# Side-chain swaps in a nanobody against a Cheoctovirus TUDOR domain protein

The target is the hypervirulence associated protein TUDOR domain-containing protein from Cheoctovirus, possibly just one domain of it: MSKFKVGDTVIVEASYNESRWGGRKSWEDKVARVGRKYLYLHGDGRKAFDVETGVQKTEYSGSARTVWTPEDWRASQHRKAVAEAIP

The starting binder is a nanobody of 126 residues: QVQLVESGGGLVQAGGSLRLSCAASGRTLSDYTVGWFRQAPGKEREIVGAIRFSTGVAYYADSVRGRVTISRDYAQNTVYLQMNSLKPEDTAVYYCAAVEYVGHAIRIGPGQYDYWGQGTQVTVSS

All structures and outcomes here are computed, not measured. Residues are numbered sequentially along each chain, with no antibody numbering scheme.

The site spans target strands (E13, T66 to W68), loops (K3, E52 to E59) and helices (R20, A75 to R79). The binder meets it mainly through CDR3, its third variable loop, with further contacts from CDR2 and the framework. Each step alters the best design so far and is compared with it.

## I106L and R107K

What happens when CDR3 takes the conservative swaps I106L and R107K? The design ranks worse, and both are dropped. Binder I106 rests on target T53, their backbones hydrogen bonded, while R107 lies against target W68. The variant has no reliable docked position. Chemically similar residues can still differ in shape, though either swap could be responsible.

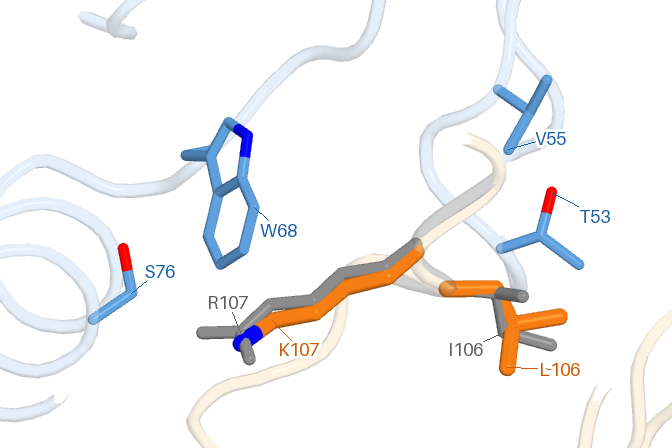
I106L and R107K overlaid on the earlier pose near T53, V55, W68 and S76, with old side chains gray, new ones orange and target residues blue. Here and below, any dashes link polar atoms that lie close in one sampled model; a bond that most other predictions lack is treated as absent in the text.

## A105T

How does A105T, in CDR3, fare? It is expected to help, and it is kept. Alanine touches only target W68. Threonine also reaches G54 and T66 and hydrogen bonds to the backbone of V67. Its methyl group can pack while its hydroxyl meets a polar backbone, which likely suits this strand.

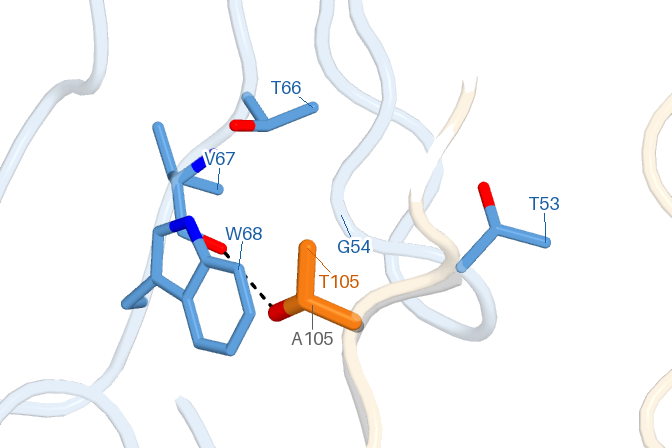
A105T with target T53, G54, T66, V67 and W68.

## H104F and T105L

What about H104F and T105L in the same loop? The result is expected to be a much weaker binder, so we discard it. Binder H104 touches and hydrogen bonds to target K3, and T105 bonds to the V67 backbone. Neither new side chain can make such bonds, a possible reason the model cannot place the variant with confidence.

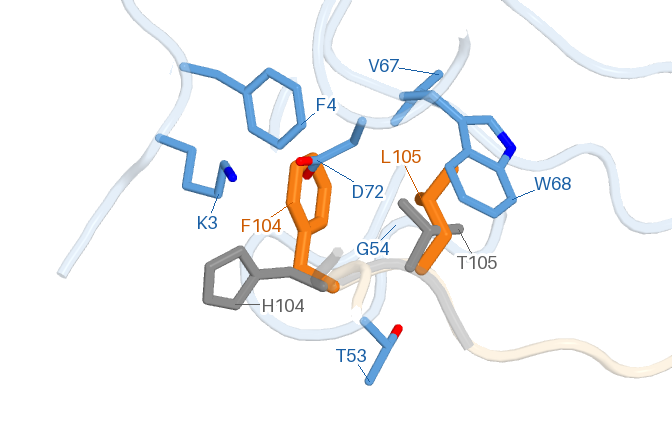
H104F and T105L on the earlier pose, near target K3, T53, V67, W68 and D72.

## Y59M and H104V

Suppose we pair Y59M in CDR2 with H104V in CDR3? The pair is predicted to be very damaging and is dropped. Binder Y59 covers target V55, and H104 engages K3. With the aromatic ring and the polar histidine both gone, no dependable complex emerges, and we cannot say which loss matters more.

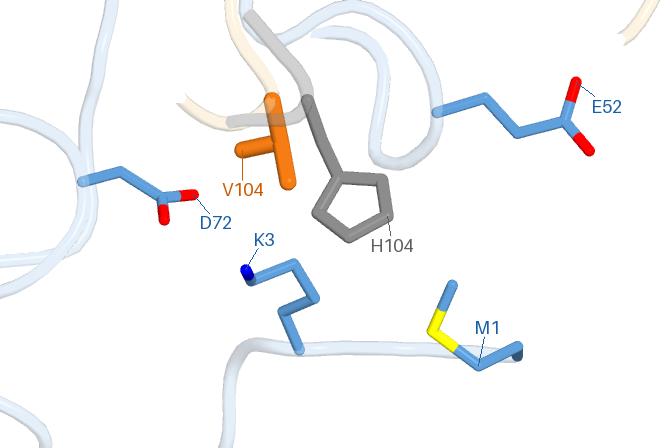
H104V on the earlier pose, near target M1, K3, E52 and D72.

## T105I and R107I

What do T105I and R107I do to CDR3? They make it far less likely to bind, by the model, and neither stays. Isoleucine keeps threonine's branching but lacks the hydroxyl for target V67. At 107 it replaces an arginine that lies on target W68 and hydrogen bonds to S76. The docking becomes uncertain, perhaps because greasy side chains cannot satisfy these polar partners.

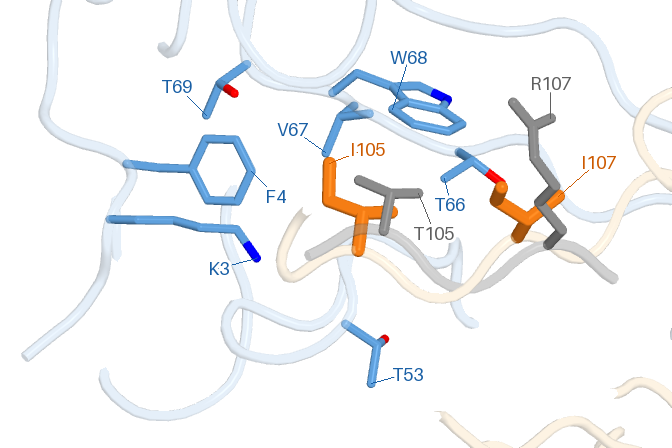
T105I and R107I with target K3, T53, T66, V67 and W68.

## Q112N

How does CDR3 respond to Q112N? The design ranks far worse, and glutamine stays. Binder Q112 hydrogen bonds to target E13. Asparagine offers the same amide on a chain one carbon shorter, yet the variant finds no convincing pose. Reach appears to matter here.

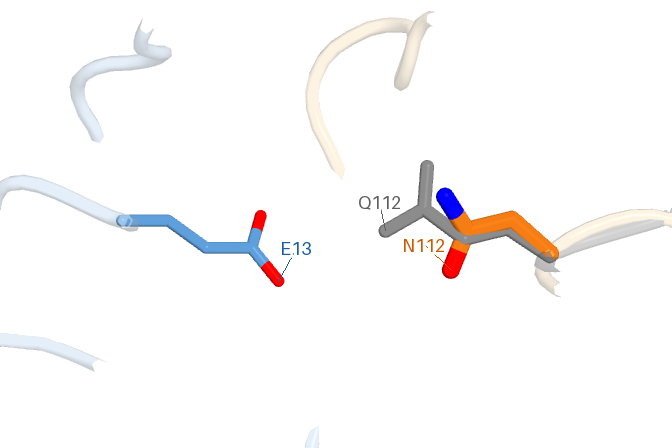
Q112N on the earlier pose, near target E13.

## I106L

And I106L on its own? It is expected to hurt badly and is rejected. The model no longer settles on a complex, although leucine has the same backbone atoms that bond to target T53. Isoleucine branches next to the backbone and favors extended conformations, so it may hold that pairing in place as well as packing against T53.

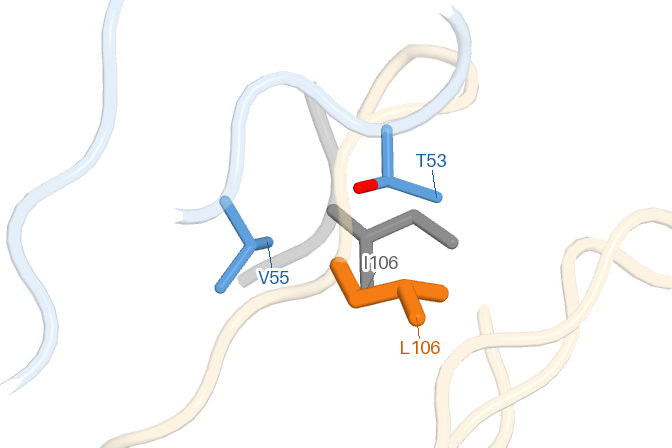
I106L on the earlier pose, near target T53 and V55.

## Y59T and I108T

What follows from Y59T in CDR2 with I108T in CDR3? This is expected to be a far weaker binder, and we set it aside. Both original residues press on target V55, and the variant cannot be docked reliably. Smaller, more polar threonines probably make poor cover for that hydrophobic side chain.

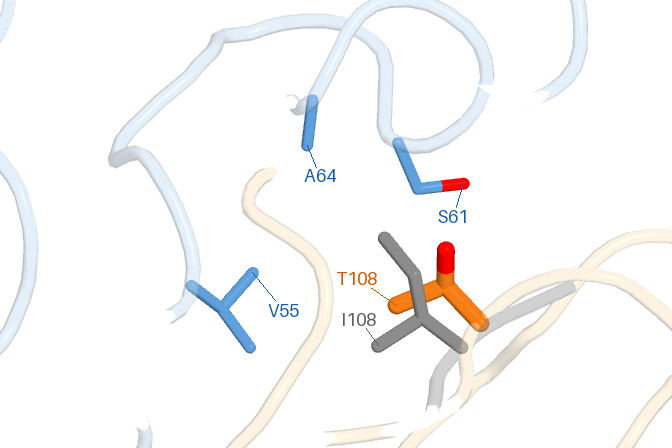
I108T on the earlier pose, near target V55, S61 and A64.

## Y101H and G111N

Where do the CDR3 swaps Y101H and G111N take us? The design ranks far better, and both are carried forward. Position 101 has no steady target contact before or after. G111 has none either, but N111 lies against target Y16. That added surface is a plausible contributor, although an indirect effect of H101 cannot be excluded.

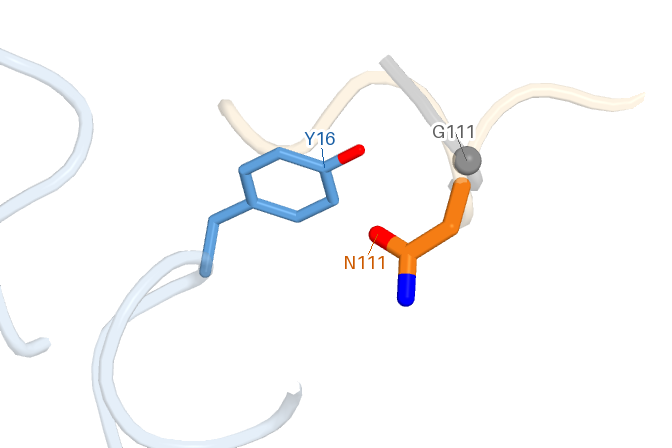
G111N with target Y16.

## A58L

What does A58L do in CDR2? It is predicted to be severely damaging, so alanine remains. Binder A58 only grazes target T53, yet with leucine the binding pose becomes uncertain. The contacts do not explain this; the larger side chain might disturb the binder's own packing.

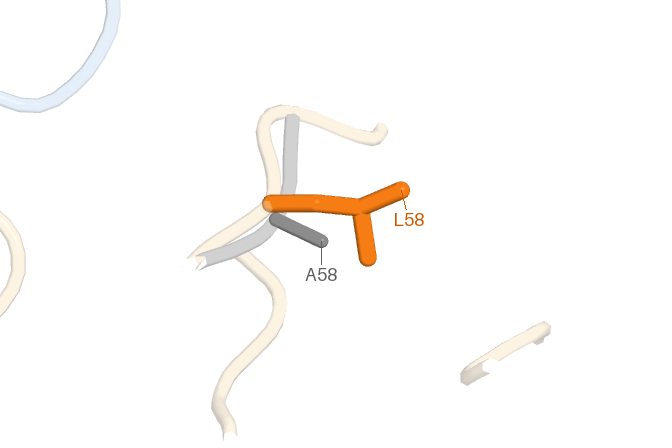
A58L on the earlier pose, with no target residue close enough to draw.

## E100P and D114V

What if CDR3 receives E100P and D114V? The combination is predicted to be advantageous and becomes the best design so far. Binder E100 gives up a salt bridge with target R79, and proline packs against R79 and A83 instead. D114 has no steady contact, whereas valine meets target A83 and E84.

Nearby, binder V99 now touches K80, the V102 backbone bonds to S76, and R107 moves its hydrogen bond from S76 to Q77. The binder's D62 loses a salt bridge with target K57, and H104 a backbone bond with D72. A closer nonpolar fit along the helix seems to outweigh these losses, though the credit belongs to the pair.

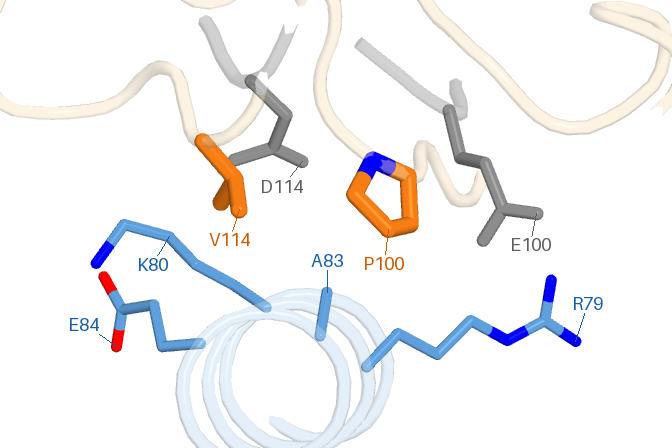
E100P and D114V with target R79, K80, A83 and E84.

## Y59V and V99A

How about Y59V in CDR2 with V99A in CDR3? The variant is much less likely to bind, by the model, and is discarded. V59 touches target T53 in place of V55, and A99 no longer reaches K80. Binder V102 also loses its backbone bond to S76, and R107 its links to E13 and Q77. Trimming these side chains may loosen the whole loop's fit.

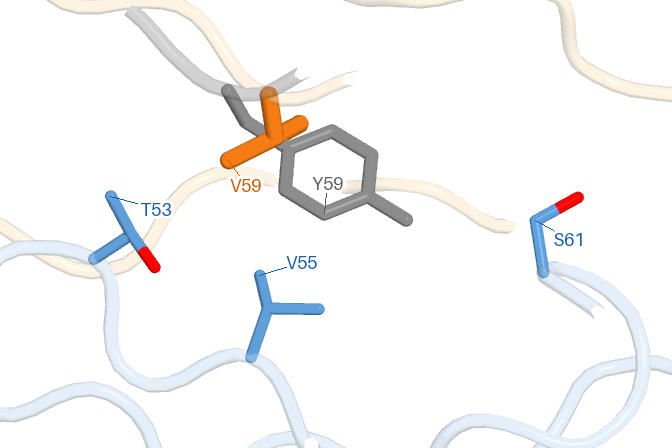
Y59V with target T53, V55 and S61.

## V102A and R107V

What comes of V102A and R107V in CDR3? They are expected to hurt greatly, and neither is kept. Alanine retains the backbone bond to target S76 but loses valine's packing on D72, A75, S76 and R79. V107 still touches W68, without arginine's salt bridge to E13 or hydrogen bond to Q77.

Binder Q112 switches from E13 to K80, the H101 backbone bonds to R79, and I108 meets A64. These new contacts apparently fail to compensate.

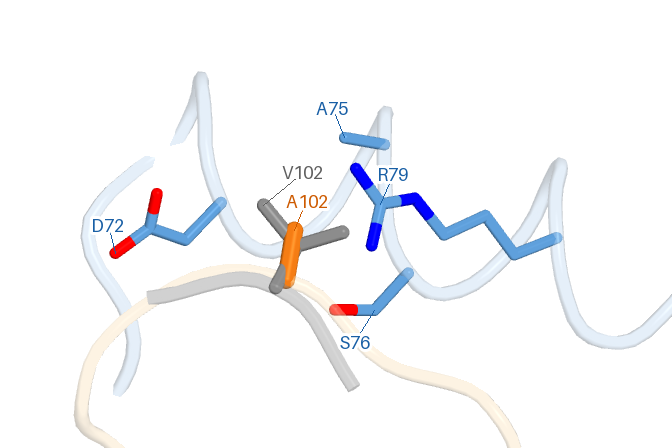
V102A with target D72, A75, S76 and R79.

## G103L and T105V

How do G103L and T105V sit in CDR3? The design ranks far worse and is dropped, with no trustworthy pose. Binder G103 just brushes target D72, and leucine may crowd that spot or restrict the turn. Valine matches threonine's shape but lacks its hydroxyl for V67. Every replacement of T105 removes that group, although each comes with another swap.

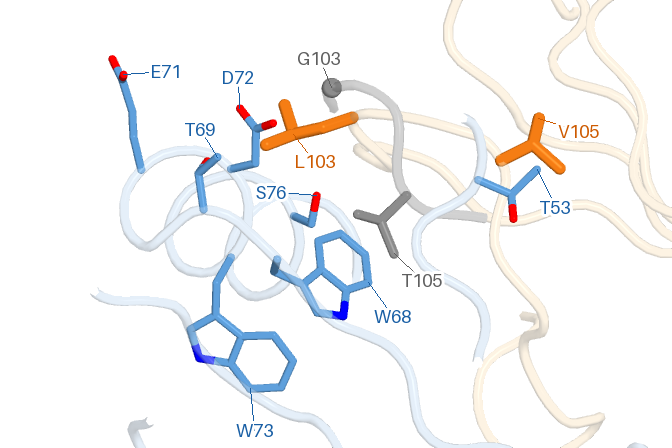
G103L and T105V on the earlier pose, near target T53, W68, D72 and S76.

## P100T and R107K

What should we make of P100T and R107K in CDR3? They are predicted to be highly damaging, so we leave them out. T100 keeps target R79 but loses A83. K107 still lies on W68, yet despite its positive charge loses E13 and Q77. Binder V99, V102 and V114 also lose contacts along the helix. Proline's rigidity and arginine's broad, forked tip may both help seat the loop.

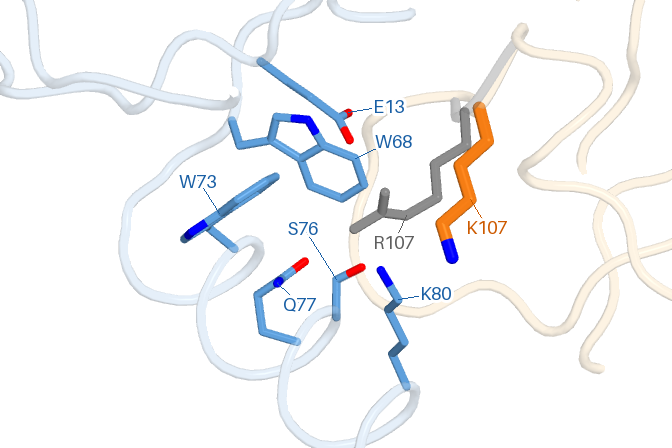
R107K with target E13, W68, S76, Q77 and K80.

## I106L and R107N

What happens with I106L and R107N in CDR3? We get what is expected to be a much weaker binder, and reject it. No clear pose is found. Asparagine is short and neutral, an unlikely substitute for arginine at target E13, W68 and Q77. But I106L, beside target T53, is very damaging alone in the earlier prediction, so we learn little about R107N itself.

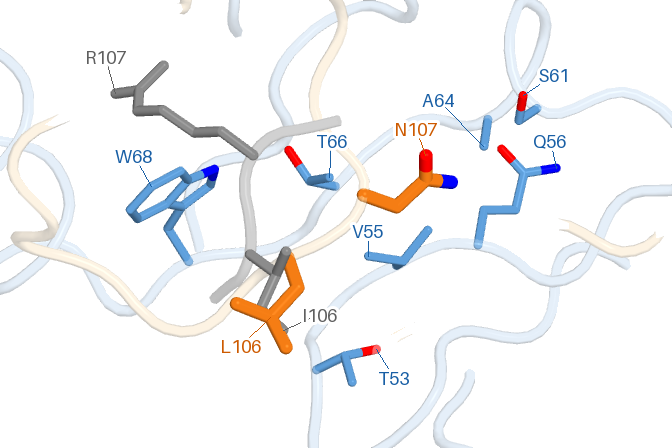
I106L and R107N on the earlier pose, near target T53, V55, T66 and W68.

## Y115L

What does Y115L do at the end of CDR3? It ranks worse, and tyrosine stays. Binder Y115 rests against target A83 and P87, while leucine makes no steady contact. V114 also slips off A83, though D62 regains its salt bridge with target K57. The long, flat ring probably reaches a surface that leucine cannot.

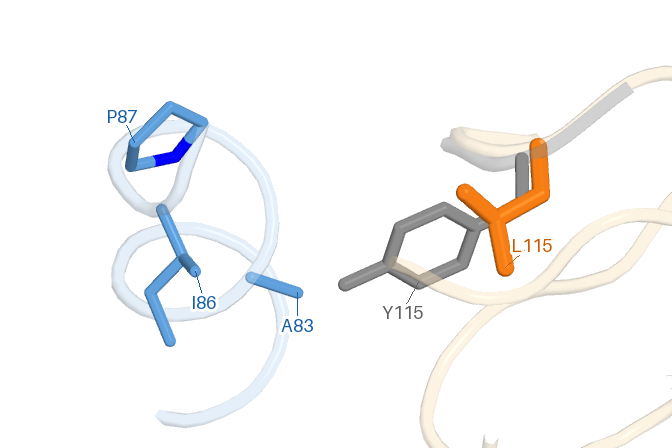
Y115L with target A83, I86 and P87.

## The resulting design

The best design overall carries E100P, Y101H, A105T, G111N and D114V: QVQLVESGGGLVQAGGSLRLSCAASGRTLSDYTVGWFRQAPGKEREIVGAIRFSTGVAYYADSVRGRVTISRDYAQNTVYLQMNSLKPEDTAVYYCAAVPHVGHTIRIGPNQYVYWGQGTQVTVSS

It ranks far better than the start, and its interface is predicted with confidence.

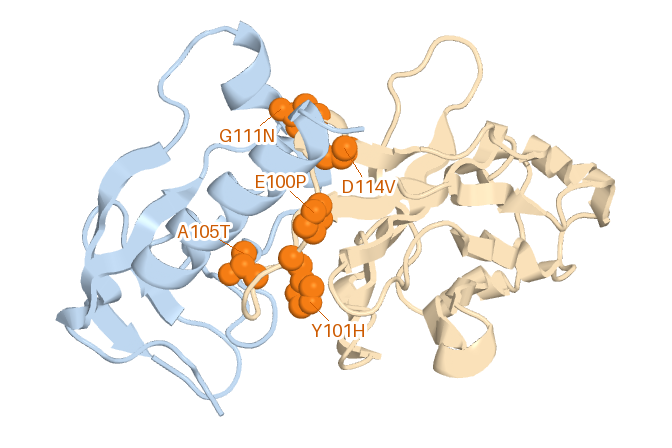
The whole final complex, with the target pale blue, the binder pale orange and side chains that differ from the start as orange spheres.

## What this target wants

The predictions favor a CDR3 that combines precise polar contacts with close packing. At its center, they favor a small hydroxyl-bearing threonine at 105 for the target's V67 backbone, isoleucine at 106 against T53, and glutamine at 112, long enough to reach E13. Arginine at 107 spans target E13, W68 and Q77, though its replacements are tested only in pairs.

Along the target helix from D72 to E84, the favored binder residues are nonpolar or aromatic: V99, P100, V102, V114 and Y115. Elsewhere the favored design has Y59 and I108 covering target V55, H104 beside K3, and N111 against Y16. Its framework E44, never varied, forms a salt bridge with target R20.

The predictions argue against bulk at binder position 58 and perhaps 103, against trimming the side chains that pack, and against purely hydrophobic replacements for H104, T105 or R107. Even swaps as modest as I106L and Q112N are predicted to be very costly.